Researcher: The target is the bacterial DNA-binding protein HU: MNKTELISAVAQTAEMTKKDSEKAVKAVIDVISQALVKGDKVQLIGFGTFEVRQRKAREGHNPATQKAIKIPASKSPAWRVSKQLKERVNSKKAAKKAKK

The starting minibinder is: SRPRRMLTRVMNKFFSNPSMDEKELYELSKELLDFLKAFKKVKPTKAVRRGVRRAKRIVRKAKHIYENEEDEKVDDVLEMMHKLMYEMLKLQ

Backbone model:
Amino acid sequence: MNKTELISAVAQTAEMTKKDSEKAVKAVIDVISQALVKGDKVQLIGFGTFEVRQRKAREGHNPATQKAIKIPASKSPAWRVSKQLKERVNSKKAAKKAKK
Amino acid sequence: SRPRRMLTRVMNKFFSNPSMDEKELYELSKELLDFLKAFKKVKPTKAVRRGVRRAKRIVRKAKHIYENEEDEKVDDVLEMMHKLMYEMLKLQ
């Protein structure tokens, strides 16, 4: 499913025009993106949490070559799926429907 | 040697993943423990036995972090692993 297909599915589900659905979908994406750029979280109960994963720089040396190893600090946008959604995806009921 | 190859694998993985998550941390911590257990079989000194106990503690912390999604604590465990890896490297 691509973005265009998502917009169409949202329009049908929410009983709105494709034009209004497109505006809403784009706004959701923009608001979440802006929150992540600021280092804020977006928590959607039952779905997951959008957040920024931070890691410190790591330094050492390769014991075989004695060459320095440097891994820079990083910030990685991530989606942490909710337990509820994980369980739904792995349920026997979901697998049974997928087979049919 | 087998222990030397195991430690090299752990170190390569440690230094090749800048954004390691809780699951990857937990899996790598278990590999470090496996190394220490193998190393103890070849060189059962006080220092290596203490290394096994430290690796077990690291695995317990990494498991807790993974189960509770405590991403902010991953760097603390990475530091513990870093120190232990290089201490054991000196003993080889």

Modeller: All the structures and binding outcomes we discuss are computed predictions, not assay measurements.

Researcher: The binder's loop residue Pro18 makes a backbone hydrogen bond to HU's Arg58. Can you tell me whether P18T damages the interface?

Modeller: No, predicted binding holds. Thr18 rests against HU's Ile71 instead, and the binder's Asn12 gains a hydrogen bond to HU's Asn62. The gains may simply offset the loss. The starting design remains the reference, the one each mutant is built on and compared with.

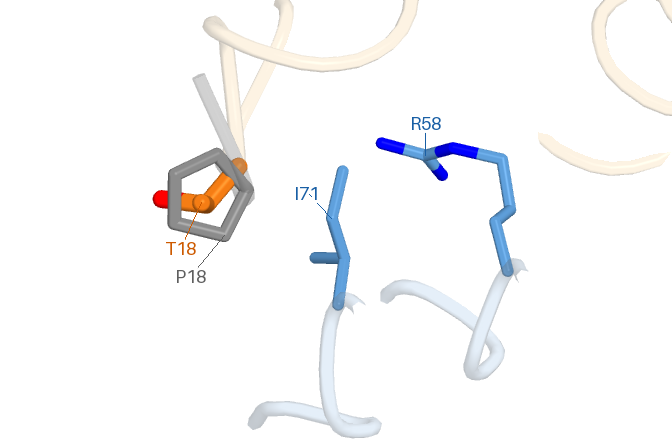
P18T beside HU's Arg58 and Ile71, with the old side chain gray, the new one orange and target residues blue. Dashes in these pictures mark polar contacts in a single prediction; the text goes by what most predictions agree on, which may be fewer bonds.

Researcher: Phe14, in the binder's first helix, lies against HU's Arg58 and bonds to it through the backbone. Can the F14Y mutant out-bind the reference?

Modeller: Yes, it is predicted to. Tyr14 keeps those contacts, while the backbone of the binder's Ser19 gains a hydrogen bond to HU's Arg53. The added hydroxyl has no evident partner, so the local contacts don't explain the gain. This mutant becomes the reference.

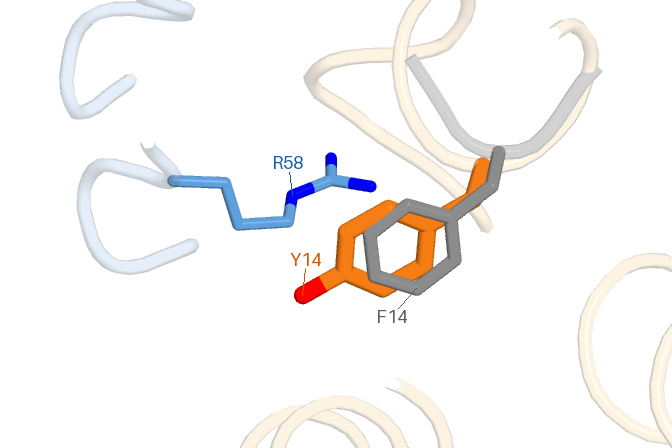
F14Y beside HU's Arg58.

Researcher: Asp71, in the binder's fourth helix, forms salt bridges with HU's Arg53 and Arg55. True or false: D71N changes binding very little.

Modeller: True, as modelled. Neutral Asn71 touches Arg53 and hydrogen-bonds to Arg55. Among other shifts, the binder's Glu69 and Asp75 gain salt bridges while its Glu22 loses one, so the changes may balance out. The reference keeps Asp71.

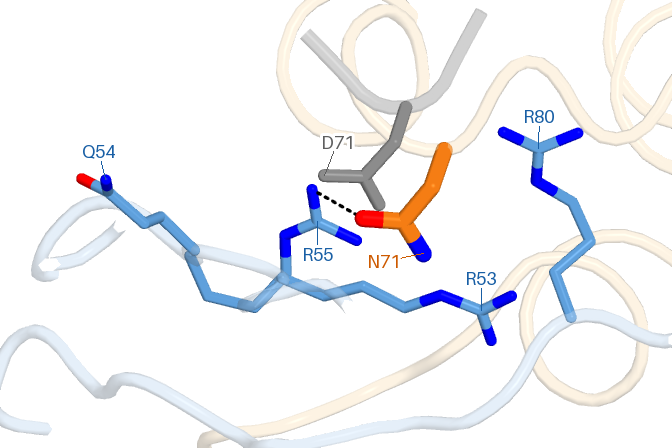
D71N among HU's Arg53, Gln54, Arg55 and Arg80.

Researcher: Phe15, in the binder's first helix, touches HU's Arg58, Glu59, Gly60, Ile69 and Ile71. Does F15N harm the interface?

Modeller: No, predicted binding improves greatly. Asn15 hydrogen-bonds to the backbone of HU's His61 and still touches Ile69. The binder's Thr8 now meets HU's Pro63, its Met11 reaches His61, and its Tyr14 adds a hydrogen bond to Arg58, although its Pro18 and Tyr86 lose their bonds to Arg58 and His61, respectively. Removing the bulky ring plausibly lets the helix settle better against HU. The reference now carries F14Y and F15N.

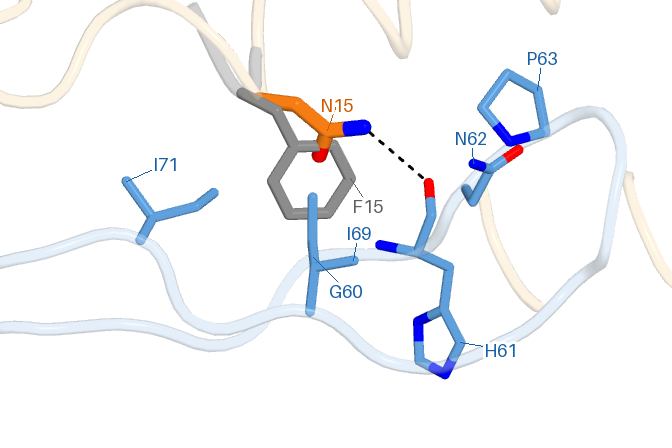
F15N near HU's Gly60 to Pro63, Ile69 and Ile71, with the old binder laid onto the new pose.

Researcher: The binder's loop residue Glu69 has salt bridges to HU's Arg80 and Lys86, plus a backbone hydrogen bond to Arg80. Can E69D beat the reference?

Modeller: No, the prediction is a tie, and Glu69 stays. The shorter aspartate still touches Arg80 but loses those bonds, which suggests that they add little, perhaps because water competes for the charges.

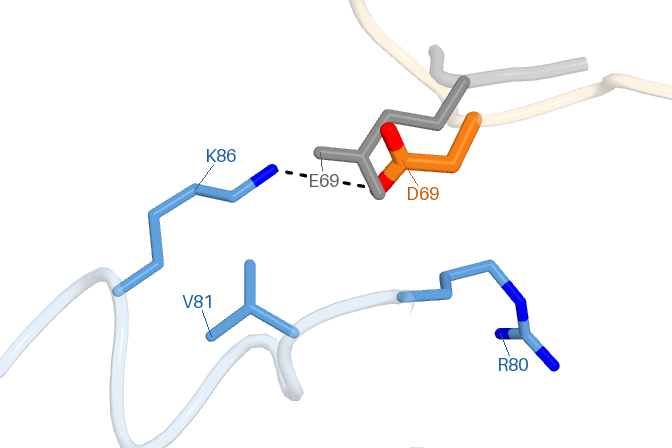
E69D beside HU's Arg80, Val81 and Lys86.

Researcher: Leu78, in the binder's fourth helix, leans on HU's Arg58. True or false: L78Y makes little difference to binding.

Modeller: False; computed binding deteriorates, so Leu78 stays. Tyr78 still meets Arg58, but the binder's Tyr14 loses a hydrogen bond to the backbone of HU's Glu59, and the binder's Asp75 loses contact with HU's Arg55 and its bond to the Lys56 backbone. The larger ring probably crowds this spot and displaces its neighbors.

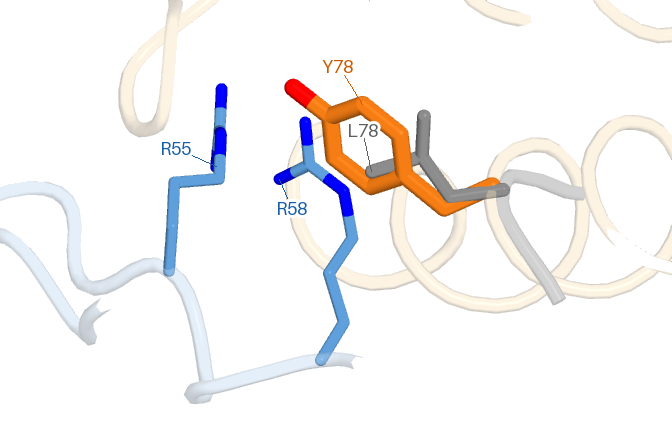
L78Y beside HU's Arg55 and Arg58.

Researcher: Further along that helix, the binder's His82 lies across HU's Glu59, Gly60 and His61, hydrogen-bonding to His61 and the Glu59 backbone. Would H82R damage the interface?

Modeller: No, binding is expected to hold. Arg82 still touches Glu59 and His61, and trades the hydrogen bonds for a salt bridge with Glu59. That looks like an even exchange, and the reference is unchanged.

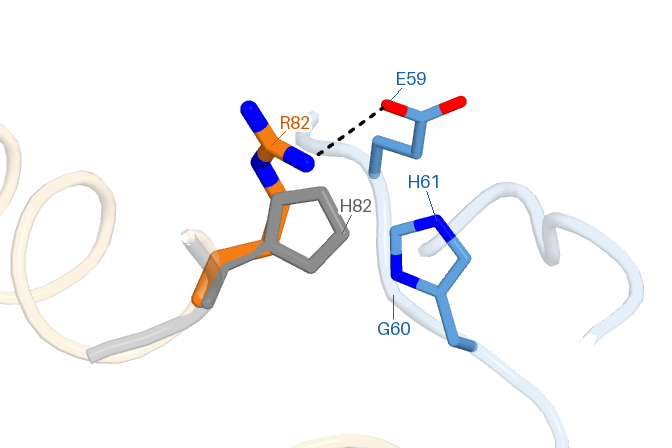
H82R alongside HU's Glu59, Gly60 and His61.

Researcher: The binder's Asp71 now touches HU's Arg53 and forms a salt bridge with Arg55. Can D71E bind better than the reference?

Modeller: No, they come out level in the prediction. The longer glutamate pairs with Arg53 as well as Arg55, and the binder's Asp75 swaps its packing against Arg55 for a salt bridge. The cost of stripping water from these charges may cancel their attraction. Asp71 stays.

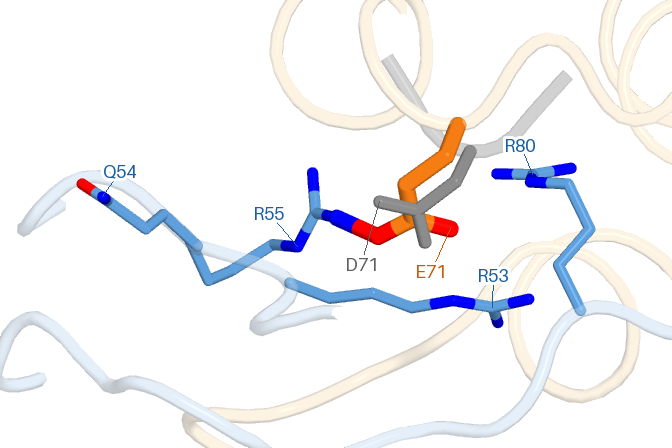
D71E with HU's Arg53, Gln54, Arg55 and Arg80.

Researcher: Asn12, in the binder's first helix, only grazes HU's Pro63. True or false: N12V leaves binding much as it is.

Modeller: True, by prediction. Val12 is just as marginal a neighbor of Pro63, so its nonpolar side chain presumably buries too little surface to matter. The mutation isn't carried forward.

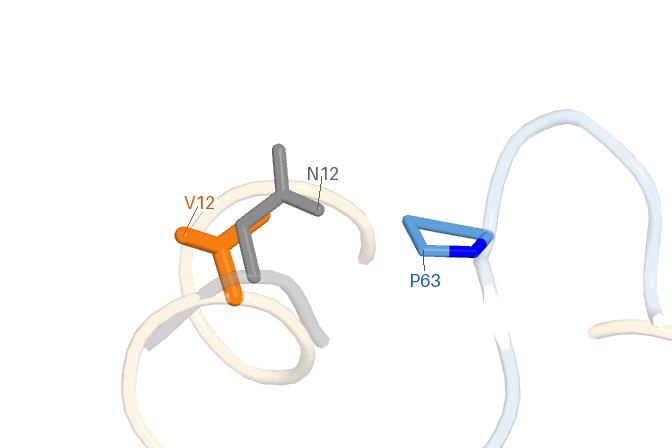
N12V near HU's Pro63.

Researcher: Back at the binder's Asp71, which sits against HU's Arg53 and pairs with Arg55, does D71Y hurt the interface?

Modeller: No, modelled binding is about the same. Tyr71 lies against HU's Arg53 and Arg80, hydrogen-bonds to Arg53, and bonds to Arg55 through its backbone. The binder's Asp75 gains a salt bridge, its Glu69 loses one, and its Pro18 loses a backbone bond to HU's Ser74. Arginines can partner rings as well as acids, which may explain the tolerance. The reference stands.

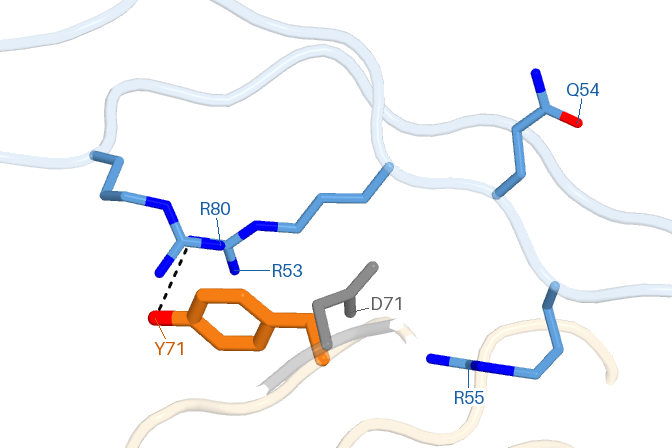
D71Y amid HU's Arg53, Gln54, Arg55 and Arg80.

Researcher: The binder's loop residue Ser19 just brushes HU's Arg55, Ser74 and Ser76. Can the S19D mutant outdo the reference?

Modeller: No, it is computed to tie, so Ser19 remains. Asp19 makes a salt bridge and a backbone hydrogen bond with HU's Arg53, and hydrogen-bonds to Ser76. These polar contacts may do little more than replace those with water.

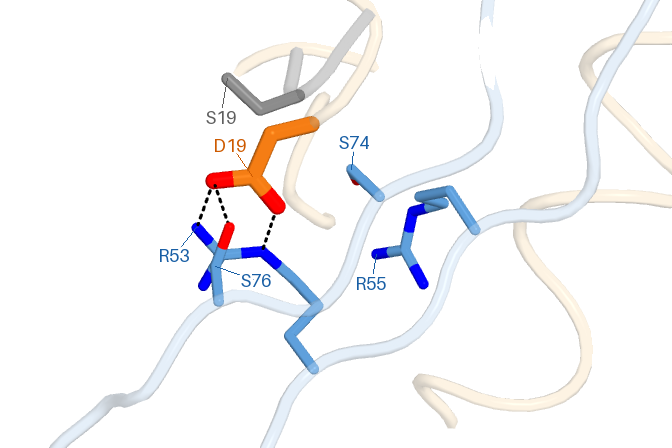
S19D near HU's Arg53, Arg55, Ser74 and Ser76.

Researcher: Tyr86, in the binder's fourth helix, rests on HU's His61. True or false: Y86Q hardly alters binding.

Modeller: True, according to the prediction. Gln86 keeps that contact and adds a hydrogen bond to His61, while the binder's Glu69 loses its salt bridge with HU's Arg80. A ring seems dispensable here, but with no gain, Tyr86 stays.

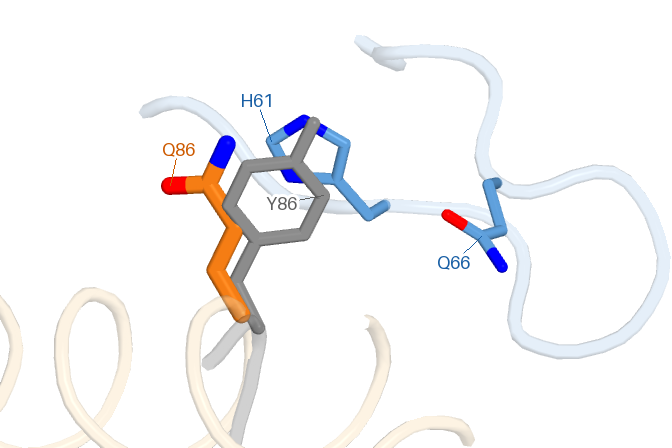
Y86Q beside HU's His61 and Gln66.

Researcher: Would Y86H, replacing that same tyrosine against HU's His61, weaken the interface?

Modeller: No, predicted binding holds again. The binder's His86 also touches and hydrogen-bonds to HU's His61. Tyrosine, glutamine and histidine apparently cover this spot about equally well, so the reference is unchanged.

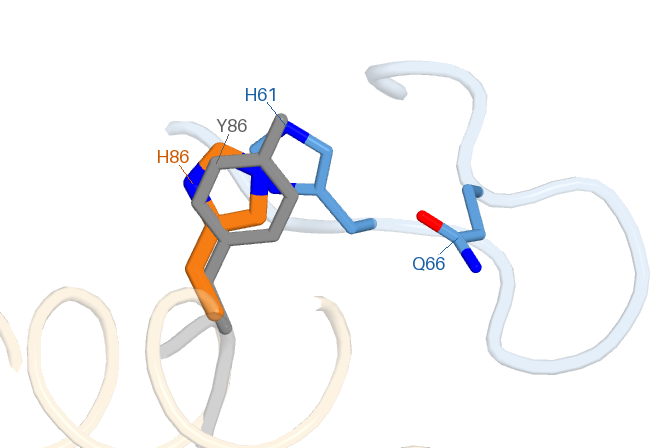
Y86H beside HU's His61 and Gln66.

Researcher: The binder's Asn15 bonds to the backbone of HU's His61 and touches Ile69. Can N15L out-bind the reference?

Modeller: No, it is a predicted tie, and Asn15 stays. Leu15 gives up the hydrogen bond but nestles against HU's Gly60, His61, Ile69 and Ile71. Since polar and nonpolar side chains of similar size do equally well, the earlier gain probably owes more to removing phenylalanine's bulk than to that particular bond.

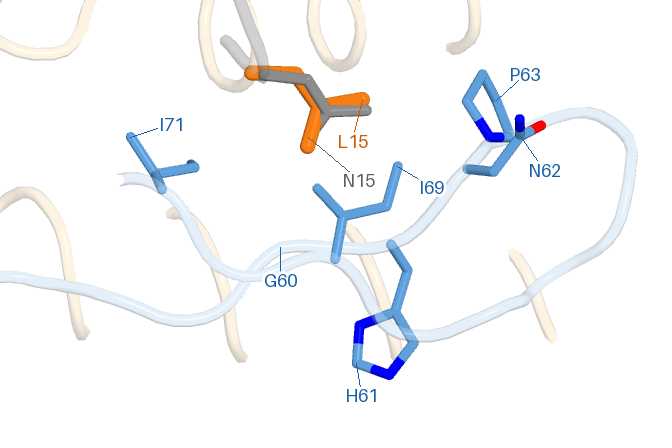
N15L near HU's Gly60 to Pro63, Ile69 and Ile71.

Researcher: Thr8, in the binder's first helix, contacts HU's Pro63. True or false: T8F has little effect on binding.

Modeller: True, as computed. Phe8 covers Pro63 and extends to HU's Ala64. Aromatic rings often suit proline, but this one may stay too exposed to help. Thr8 is kept.

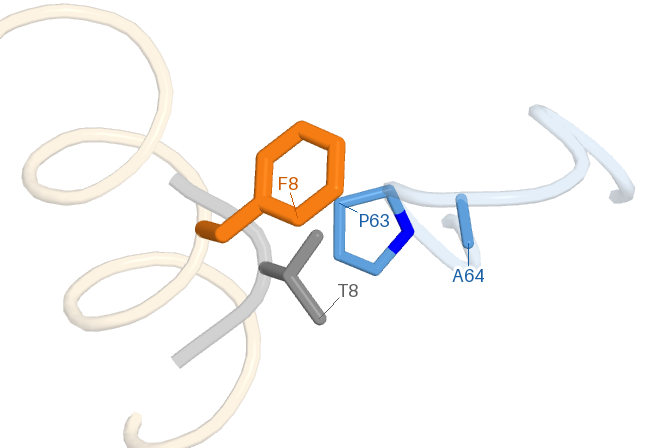
T8F beside HU's Pro63 and Ala64.

Researcher: The binder's His82 spans HU's Glu59 to His61, with hydrogen bonds at either end. Can you say whether H82Y damages the interface?

Modeller: It doesn't; modelled binding is maintained. Tyr82 covers the same stretch and bonds to the backbone of HU's Gly60 instead. As with arginine, a sizeable side chain with some polar contact seems sufficient. His82 remains.

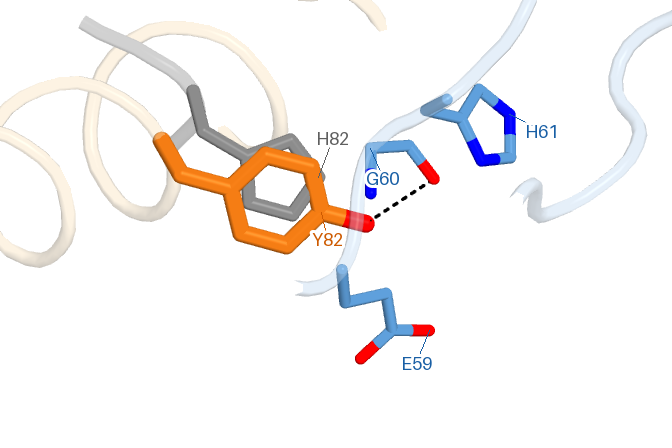
H82Y alongside HU's Glu59, Gly60 and His61.

Researcher: The binder's Tyr14 now lies against HU's Arg58 and Ile71, and hydrogen-bonds to Arg58 and the Glu59 backbone. Can Y14D surpass the reference?

Modeller: No, it is predicted to fall far short. The mutant can't be placed reliably on HU, so its contacts are unknown. An acid might seem a natural partner for Arg58, but aspartate lacks the broad face and reach of phenylalanine and tyrosine, and losing the ring is the likely cause. Tyr14 stays.

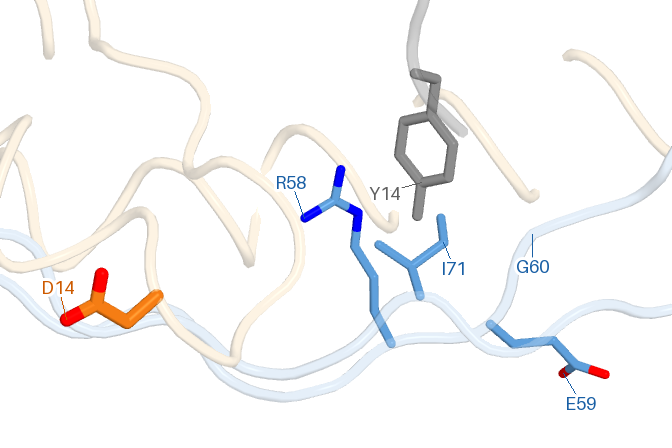
Y14D near HU's Arg58, Glu59, Gly60 and Ile71, with the mutant laid onto the reference's pose.

Researcher: Take the binder's Thr8 again, against HU's Pro63. True or false: T8Y changes binding very little.

Modeller: True, in the prediction. Tyr8 touches HU's Pro63 and Ala64 and hydrogen-bonds to the Pro63 backbone, while the binder's Glu69 loses its salt bridge with HU's Arg80. As with phenylalanine, extra contact here seems to add little, and Thr8 stays.

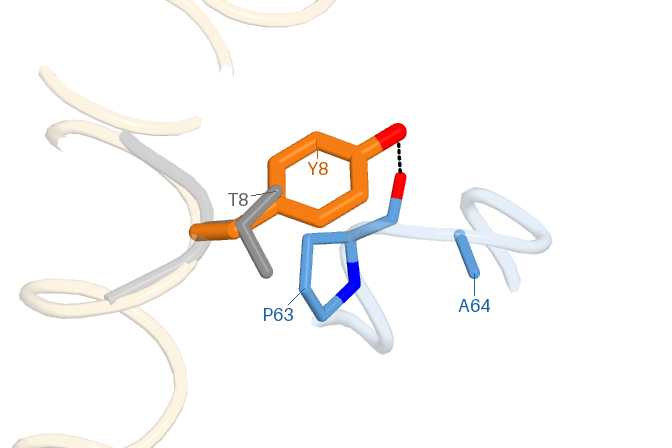
T8Y beside HU's Pro63 and Ala64.

Researcher: Which design comes out best overall?

Modeller: The one carrying F14Y and F15N. It is predicted to bind far better than the start, with moderate confidence in its modelled interface. Its sequence is: SRPRRMLTRVMNKYNSNPSMDEKELYELSKELLDFLKAFKKVKPTKAVRRGVRRAKRIVRKAKHIYENEEDEKVDDVLEMMHKLMYEMLKLQ

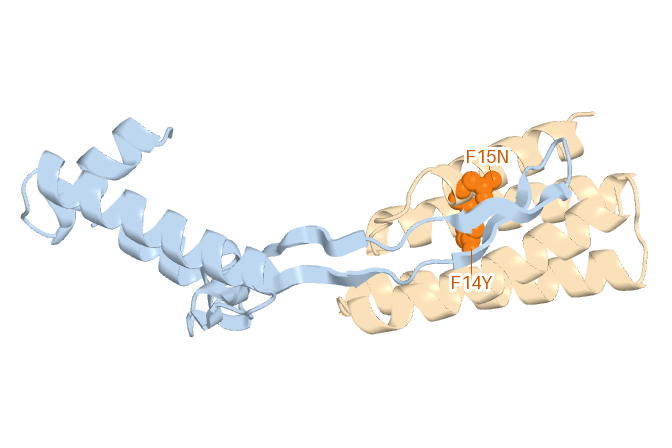
The whole final complex, with HU pale blue, the binder pale orange and the side chains changed by F14Y and F15N as orange spheres.

Researcher: So what does HU want from a binder?

Modeller: The predictions favor a close fit along HU's Arg58 to Pro63 and the nearby Ile69 and Ile71. On the binder, that means an aromatic ring at position 14, preferably tyrosine, against Arg58, and a medium-sized side chain at 15, either asparagine or leucine. Leucine suits position 78, also beside Arg58. Position 82 accepts histidine, arginine or tyrosine along HU's Glu59 to His61, and 86 accepts tyrosine, glutamine or histidine.

The binder's Met11, Asn17, Met20, Val74, Asp75 and Leu89 also make contact, but no mutant tests their importance. Extra salt bridges from binder positions 19 or 71, or rings at 8, bring no predicted gain. The choices to avoid, on these predictions, are phenylalanine at 15, tyrosine at 78 and aspartate in place of the ring at 14.